Q: The target is a phage ABA sandwich domain-containing protein from Paenibacillaceae: MYLANDAALKLEELGFSKTYYENEIAPFDFYEYDKQEWVIGGCVVPYGNLLAPNHIYEQGTWLPSLCDLMYWLADKGYTYTLECKERGHGFVVRVTDSSGKIIKGKGGTAEYALFKAIEQILG

The starting antibody Fv, with its heavy chain (HC) and light chain (LC) each numbered sequentially, is: VH: QVQLVQSGAEVKETGESLNISCKVSGNSSNNYWVSWVRQMPGNGLEWMGRIEIFEGFTNYRPSFQGHVTISADKSTSTAYLQWRSLKASDTAMYYCAREGDLDVDGGLFSDALDIWGQGTMVTVSS VL: EIVMTQSPLTLPVTPGAPASISCRSSQSLEDDDGYDELDWYLQKPGQSPQLLIYLGSYRFSGVPDRFSGSGSGTDFTLKISRVEAEDVGVYYCMQSGDYLDFGQGTRLEIK

Co-folded model of the target and the binder:
Amino acid sequence: MYLANDAALKLEELGFSKTYYENEIAPFDFYEYDKQEWVIGGCVVPYGNLLAPNHIYEQGTWLPSLCDLMYWLADKGYTYTLECKERGHGFVVRVTDSSGKIIKGKGGTAEYALFKAIEQILG
Amino acid sequence: QVQLVQSGAEVKETGESLNISCKVSGNSSNNYWVSWVRQMPGNGLEWMGRIEIFEGFTNYRPSFQGHVTISADKSTSTAYLQWRSLKASDTAMYYCAREGDLDVDGGLFSDALDIWGQGTMVTVSS
Amino acid sequence: EIVMTQSPLTLPVTPGAPASISCRSSQSLEDDDGYDELDWYLQKPGQSPQLLIYLGSYRFSGVPDRFSGSGSGTDFTLKISRVEAEDVGVYYCMQSGDYLDFGQGTRLEIK
Repeated sequence: MYLANDAALKLEELGFSKTYYENEIAPFDFYEYDKQEWVIGGCVVPYGNLLAPNHIYEQGTWLPSLCDLMYWLADKGYTYTLECKERGHGFVVRVTDSSGKIIKGKGGTAEYALFKAIEQILG
Repeated sequence: QVQLVQSGAEVKETGESLNISCKVSGNSSNNYWVSWVRQMPGNGLEWMGRIEIFEGFTNYRPSFQGHVTISADKSTSTAYLQWRSLKASDTAMYYCAREGDLDVDGGLFSDALDIWGQGTMVTVSS
Repeated sequence: EIVMTQSPLTLPVTPGAPASISCRSSQSLEDDDGYDELDWYLQKPGQSPQLLIYLGSYRFSGVPDRFSGSGSGTDFTLKISRVEAEDVGVYYCMQSGDYLDFGQGTRLEIK
């Protein structure tokens, strides 16, 4: 799964960026354009074409996946736990920095919980 | 200042629908979780459910699941509590309250309900 | 669902005297970080509830230091070192680690 557009735009504003495939389209990148979500990447279609027209990549909003968020944290040297609770806030992430400080994110999806933690880190 | 301002008192009849609101205004940190709490006349506090206003994720106490609907409008930062068909037993004071970003040394934040609305009295005649 | 049991349910107190309110939970409220997810609220007559204590023992901003919380696991206590007239109301404990479950309330009265 991937972040909703509003959260993705907030992270972009705060300077969030890929930790792999820098400045390139990754195999499983997701973009939103004109209120539609697109799967972009991978040249598995006939004739080597991308899955979506080029303007989606150029004008769309990149939607970070759960993996993108988790790899960013690991790449930046954070450790974390992610807990799914039936009756609580859905998902709770606890991110620990190098000093041992805990940053907590909460959300109905894992991506949103991670976004809330990363927003605090970058903000 | 963060404030939760609720809609006004309601006098209704059994079987009518109702929608009451809770507007979050002022500076809010990153926390947009709002709970609804019922207080029946002469009784204690009873948590009904919560919503994260921007994501729209809801969580209900099972006894309220299907009886009420909790929703939000993120463009106005407003949470709603809705009934399709009121019962006399729905007569109560209804509060909304937000979860605080309560700073704790060591970086842990509490989920306690730090800011409460003024309450909406709902009276349902049979 | 966690059952929260308060005692006493009514507490008449002479002004200036200490007061103590007990809250017991049906299961441990300790989270993975070792903090107890137990909060205390006061509802004064005709008012909305207000937060007093969070995480078992942390005083909320603006709450007088005569209020203190203690306990762990399943047994918690709210203490008022010297009760004042403005402390009249109903005190609720609440667990916040799962659903939110309130105790029945303790009515503090001036004798």

A: All structures and binding effects here are computed estimates that experiments would have to confirm.

Q: Are F to Y at HC position 109 and Y to L at LC position 99 expected to increase affinity?

A: Yes, an increase is expected. In CDR-H3, F109 offers a backbone hydrogen bond to target K104; Y109 instead packs against target I102 and K104 and hydrogen-bonds to R94, plausibly through its added hydroxyl. LC residue 99 shifts from target R87 to H89. Either replacement may be responsible, and both enter the incumbent, the best design so far.

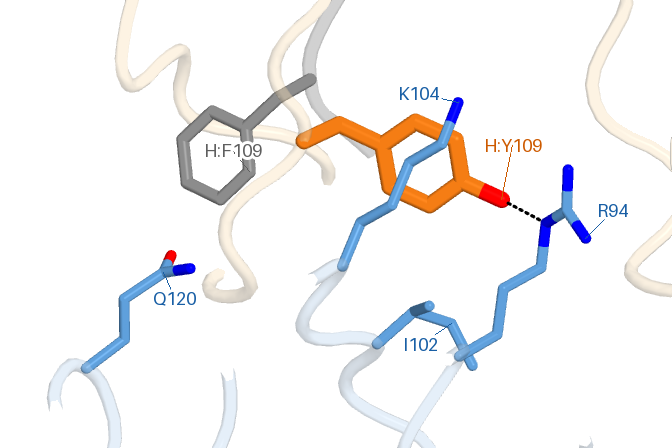
F to Y at HC position 109 near target R94, I102 and K104, with the old side chain gray, the new orange and the target blue. Only one of the repeated predictions is pictured each time, with dashes for its possible hydrogen bonds; only those that persist from model to model count as bonds in the text.

Q: Rate W to H at HC position 33 with N to S at HC position 59.

A: Negative, most likely, so the incumbent stays. H33 rests against target K106 as W33 does. In CDR-H2, however, N59 hydrogen-bonds to the backbone of target G88 and H89, and serine seems too short to do so.

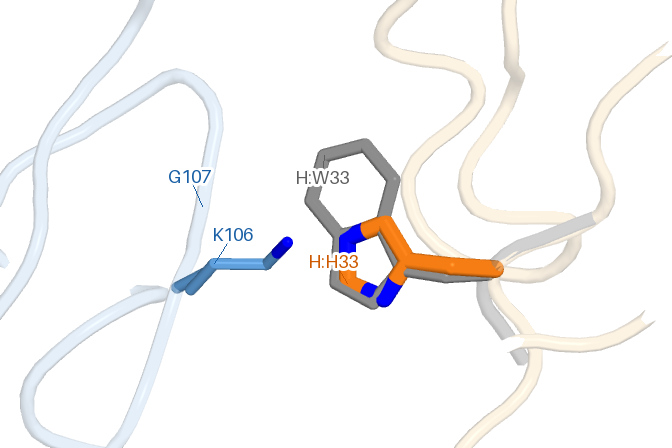
W to H at HC position 33, near target K106 and G107.

Q: Should E to Y at HC position 99 with G to I at HC position 107 be avoided?

A: Yes, predicted binding drops sharply, and no reliable pose emerges. Tyrosine cannot reproduce E99's salt bridge to target K106, and isoleucine may strain CDR-H3 where G107 grazes target K101 and I102.

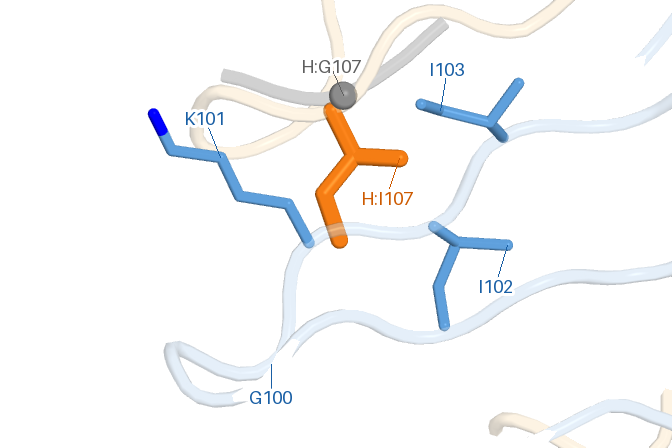
G to I at HC position 107, overlaid on the incumbent's pose near target K101 and I102.

Q: Categorise F to H at HC position 54 with E to M at HC position 55.

A: Strongly affinity-reducing, by prediction. F54 packs against target D6 and Y112, whereas H54 only brushes Y112. E55 hydrogen-bonds to the backbone of target loop residues G108 and T109; M55 lies against target A4 and Y112 but has no carboxylate to keep those bonds.

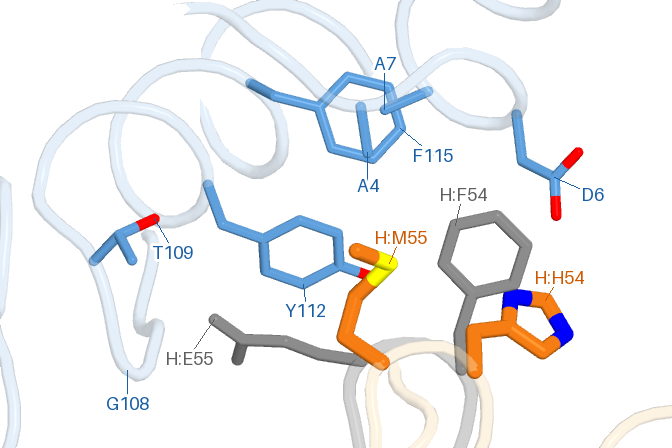
F to H at HC position 54 and E to M at 55, near target D6, T109 and Y112.

Q: Are F to Y at HC position 57 and E to D at HC position 99 expected to increase affinity?

A: No; a large decrease is expected. Y57 keeps F57's packing on target H89, G90 and G108 and adds backbone hydrogen bonds, while D99 still pairs with target K106. These contacts don't explain the drop, though LC D31 and E37 lose their salt bridges to target R94.

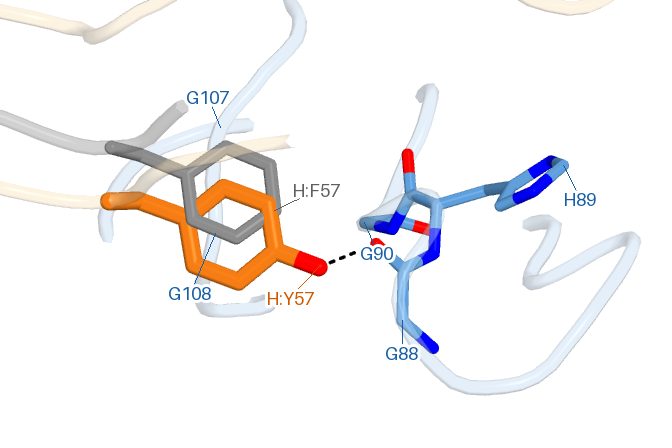
F to Y at HC position 57, near target G88, H89 and G90.

Q: Rate N to T at HC position 30 with D to E at LC position 31.

A: Positive, most likely, and both join the incumbent. T30 preserves N30's contacts with target K116 and E119. In CDR-L1, D31 pairs with target R94, while the longer E31 also reaches K85, despite approaching the like-charged E83. That reach may explain the gain, though neither replacement is tested alone.

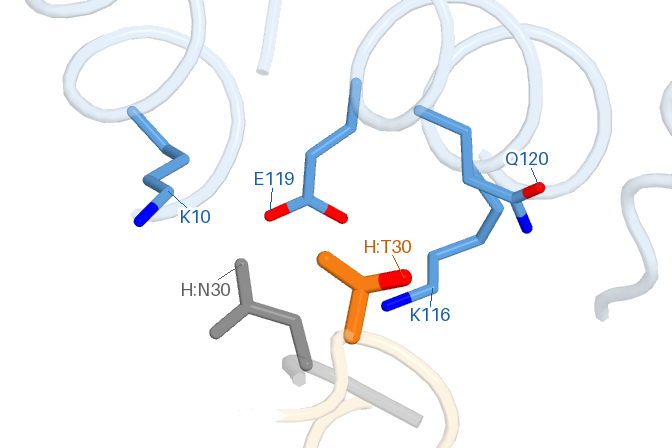
N to T at HC position 30, near target K116 and E119.

Q: Should E to D at HC position 52 with D to I at LC position 98 be avoided?

A: Not necessarily; the prediction is neutral, and the incumbent stays. HC residue 52 trades packing and a hydrogen bond with target Y112 for a salt bridge to K116. I98 largely gives up D98's contacts with target K85 and H89, but also removes a negative charge beside E86. These effects may cancel.

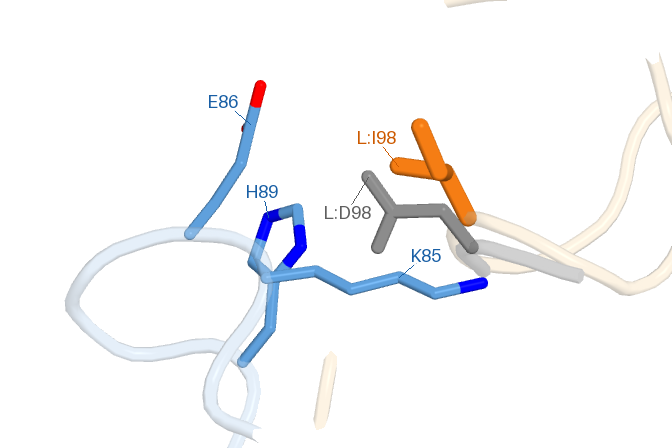
D to I at LC position 98, near target K85, E86 and H89.

Q: Categorise E to D at HC position 52 with D to S at LC position 32.

A: Affinity-neutral, as modelled. D52 again swaps target Y112 for K116. Neither D32 nor S32 holds a stable target contact, so that charge appears dispensable.

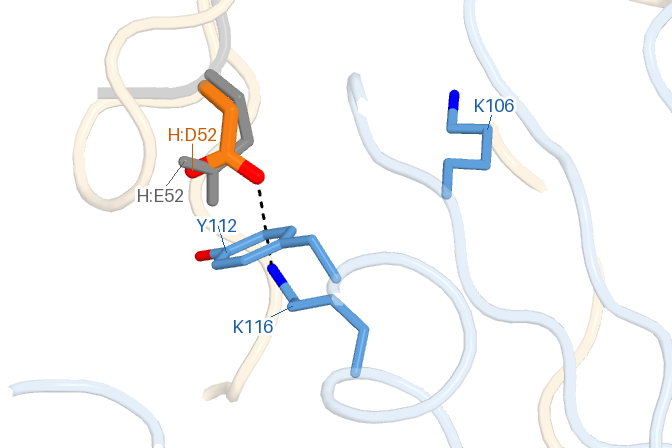
E to D at HC position 52, near target Y112 and K116.

Q: Are E to D at HC position 52 and E to V at LC position 30 expected to increase affinity?

A: No; little change is expected. Here D52 only skims target Y112 and forms no bridge to K116, suggesting that the bridge is optional. LC residue 30 has no lasting target contact either way.

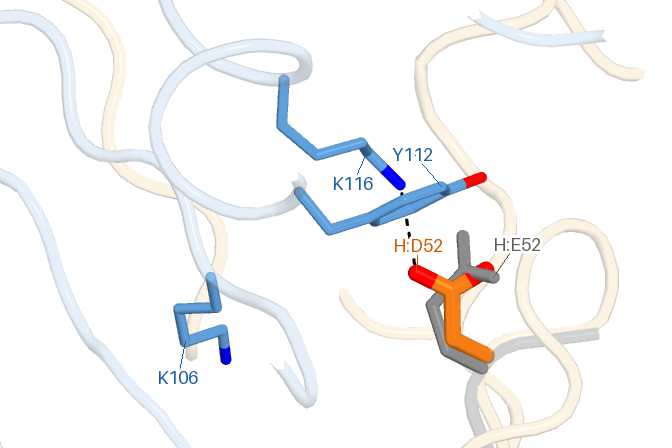
E to D at HC position 52, near target K106, Y112 and K116.

Q: Rate E to F at HC position 52 with D to E at HC position 105.

A: Strongly negative, most likely. F52 packs against target G108 and Y112 but loses E52's hydrogen bond. Since aspartate is tolerated even without that bond, the bulky nonpolar ring may be the problem. E105 loses only D105's faint contact with target K101, though it could contribute.

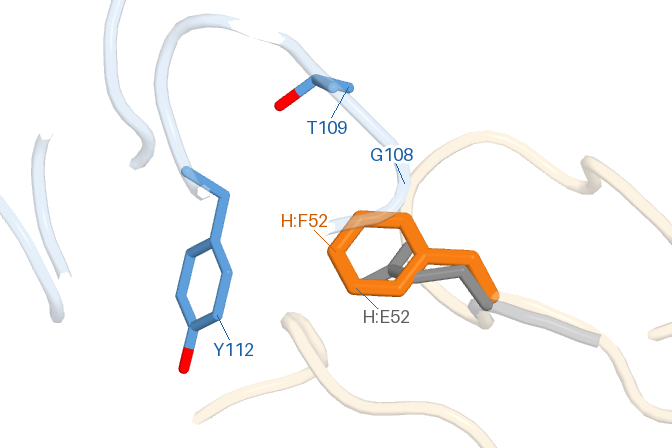
E to F at HC position 52 near target G108 and Y112, with the incumbent overlaid on the new pose.

Q: Should E to L at HC position 55 with L to N at HC position 108 be avoided?

A: Yes, computed binding falls steeply. L55 still touches target Y112 but cannot make E55's bonds to the G108 and T109 backbone. N108 loses L108's backbone-to-backbone hydrogen bond with target K104, perhaps because CDR-H3 shifts away from that strand.

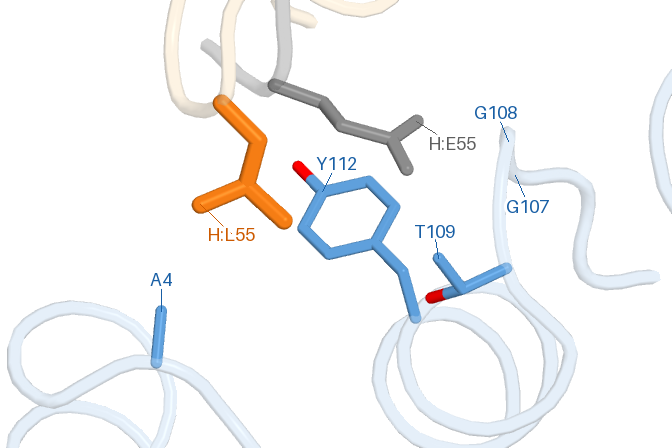
E to L at HC position 55, near target G108, T109 and Y112.

Q: Categorise T to K at HC position 30 with E to H at HC position 55.

A: Strongly affinity-reducing in the prediction, with no dependable pose. Lysine would put a positive charge where T30 meets target K116, and histidine is probably a poor substitute for E55's carboxylate against the target backbone.

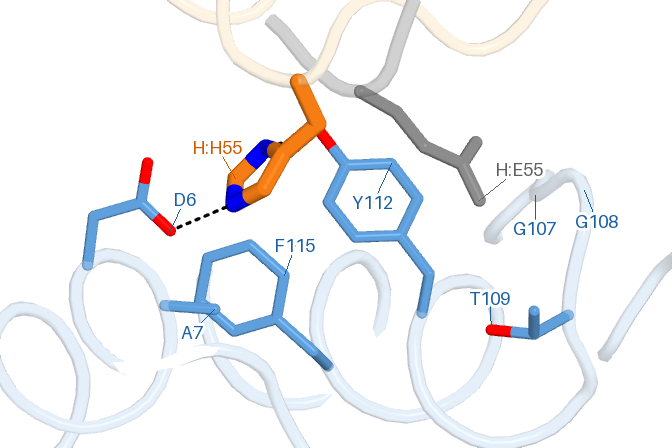
E to H at HC position 55, near target G108, T109 and Y112.

Q: Are E to M at HC position 55 and F to R at HC position 57 expected to increase affinity?

A: No; a large decrease is expected, and the pose is uncertain. Besides removing E55's hydrogen bonds, the pair exchanges F57's ring for a flexible, charged side chain, which presumably fits poorly against target G90 and G108.

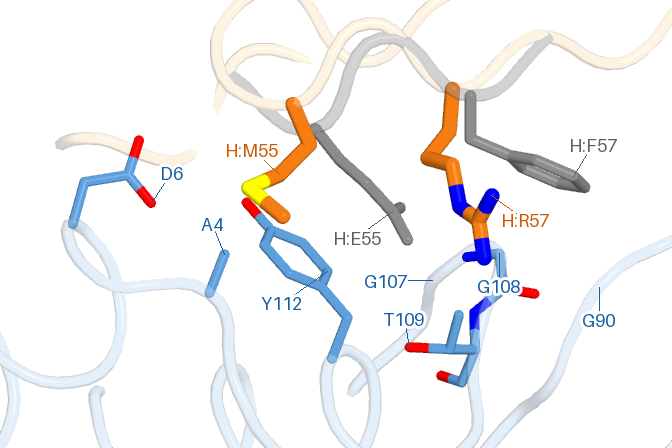
E to M at HC position 55 and F to R at 57, overlaid on the incumbent's pose near target G90, G108 and T109.

Q: Rate F to L at HC position 57 with Y to G at HC position 109.

A: Strongly negative, most likely. L57 keeps contact with target G108 but loses H89 and G90. G109 makes a backbone hydrogen bond to target K104, without tyrosine's packing or its bond to R94. Both sites seem to benefit from a broad ring.

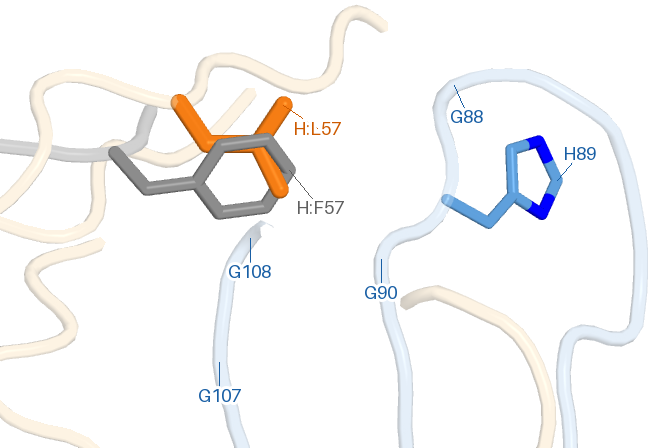
F to L at HC position 57, near target H89, G90 and G108.

Q: Should D to E at LC position 33 with L to Y at LC position 99 be avoided?

A: Yes, modelled binding drops substantially. E33 keeps D33's contacts with target R94 and I102, and Y99 packs against target H89 as L99 does. Elsewhere, HC N59 and L108 lose hydrogen bonds to the target backbone, so the larger side chains may displace the heavy chain.

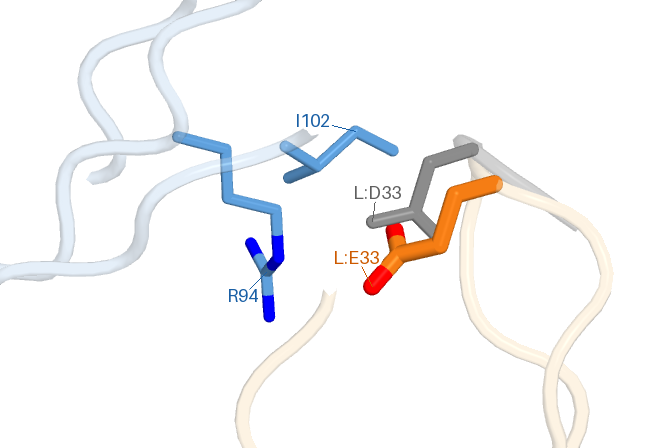
D to E at LC position 33, near target R94 and I102.

Q: Categorise E to V at HC position 55 with F to N at HC position 57.

A: Predicted to be strongly affinity-reducing, without a trustworthy pose. Valine lacks the carboxylate and asparagine the ring, so CDR-H2 probably loses its hold on the target loops around H89 and G108.

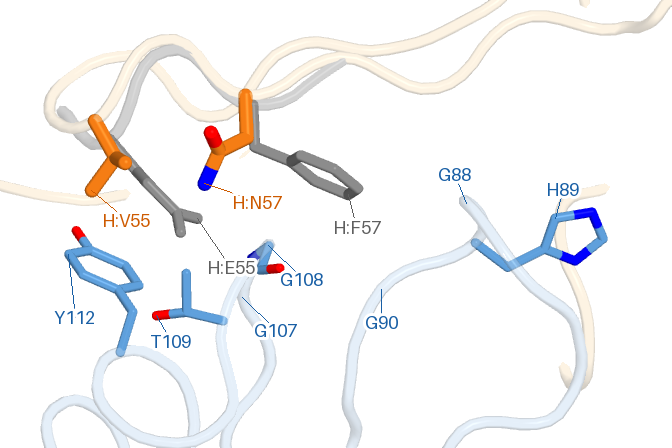
E to V at HC position 55 and F to N at 57, overlaid on the incumbent's pose near target H89, G108 and T109.

Q: Are E to D at HC position 52 and D to Y at LC position 98 expected to increase affinity?

A: No; essentially no change is expected. D52 again leaves target Y112 for K116. Y98 packs against target K85, E86 and H89, exchanging D98's hydrogen bond to H89 for one to E86, apparently without net benefit.

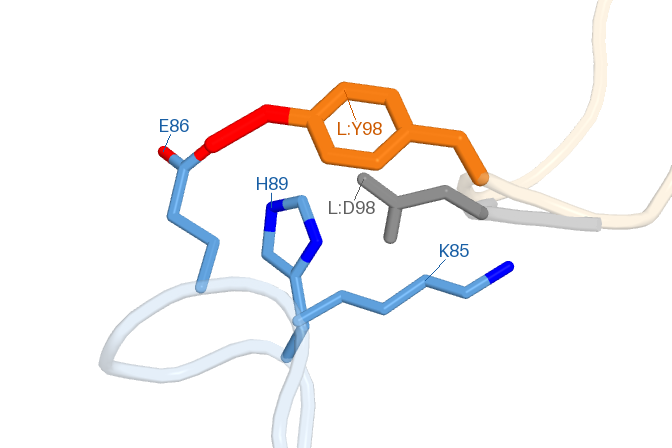
D to Y at LC position 98, near target K85, E86 and H89.

Q: Which design is best overall?

A: The incumbent from step 6, carrying HC T30 and Y109 with LC E31 and L99. It is predicted to bind better than the start, with moderate confidence in its interface: VH: QVQLVQSGAEVKETGESLNISCKVSGNSSTNYWVSWVRQMPGNGLEWMGRIEIFEGFTNYRPSFQGHVTISADKSTSTAYLQWRSLKASDTAMYYCAREGDLDVDGGLYSDALDIWGQGTMVTVSS VL: EIVMTQSPLTLPVTPGAPASISCRSSQSLEEDDGYDELDWYLQKPGQSPQLLIYLGSYRFSGVPDRFSGSGSGTDFTLKISRVEAEDVGVYYCMQSGDLLDFGQGTRLEIK

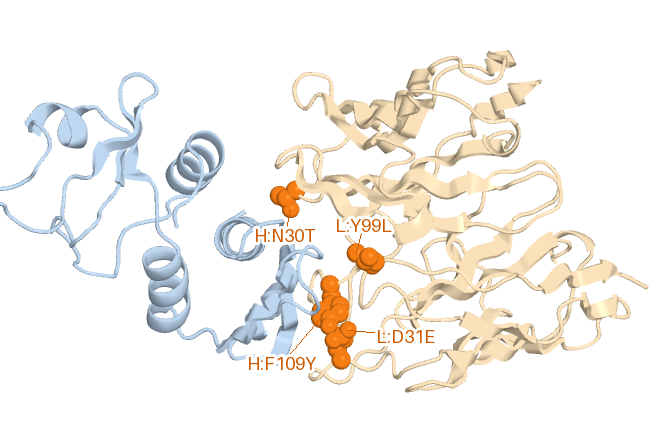
The final complex, with the target pale blue, the binder pale orange and side chains differing from the start as orange spheres.

Q: What does this target want from a binder?

A: The predictions favor acidic side chains facing target K85, R94, K104 and K106, supplied by LC E31, D33 and E37 and by HC E99 and D111. They also favor hydrogen bonds to the target's loop backbone from HC E55 and N59, and aromatic packing from HC F54, F57 and Y109. HC position 52 accepts either acid, while LC positions 30, 32 and 98 appear permissive.

Every replacement tested at HC position 55 or 57 accompanies a large predicted loss, as does added bulk at HC 52, HC 99 with 107, or LC 33 with 99. These are best avoided, although replacements always come in pairs, so blame for any single one remains an inference.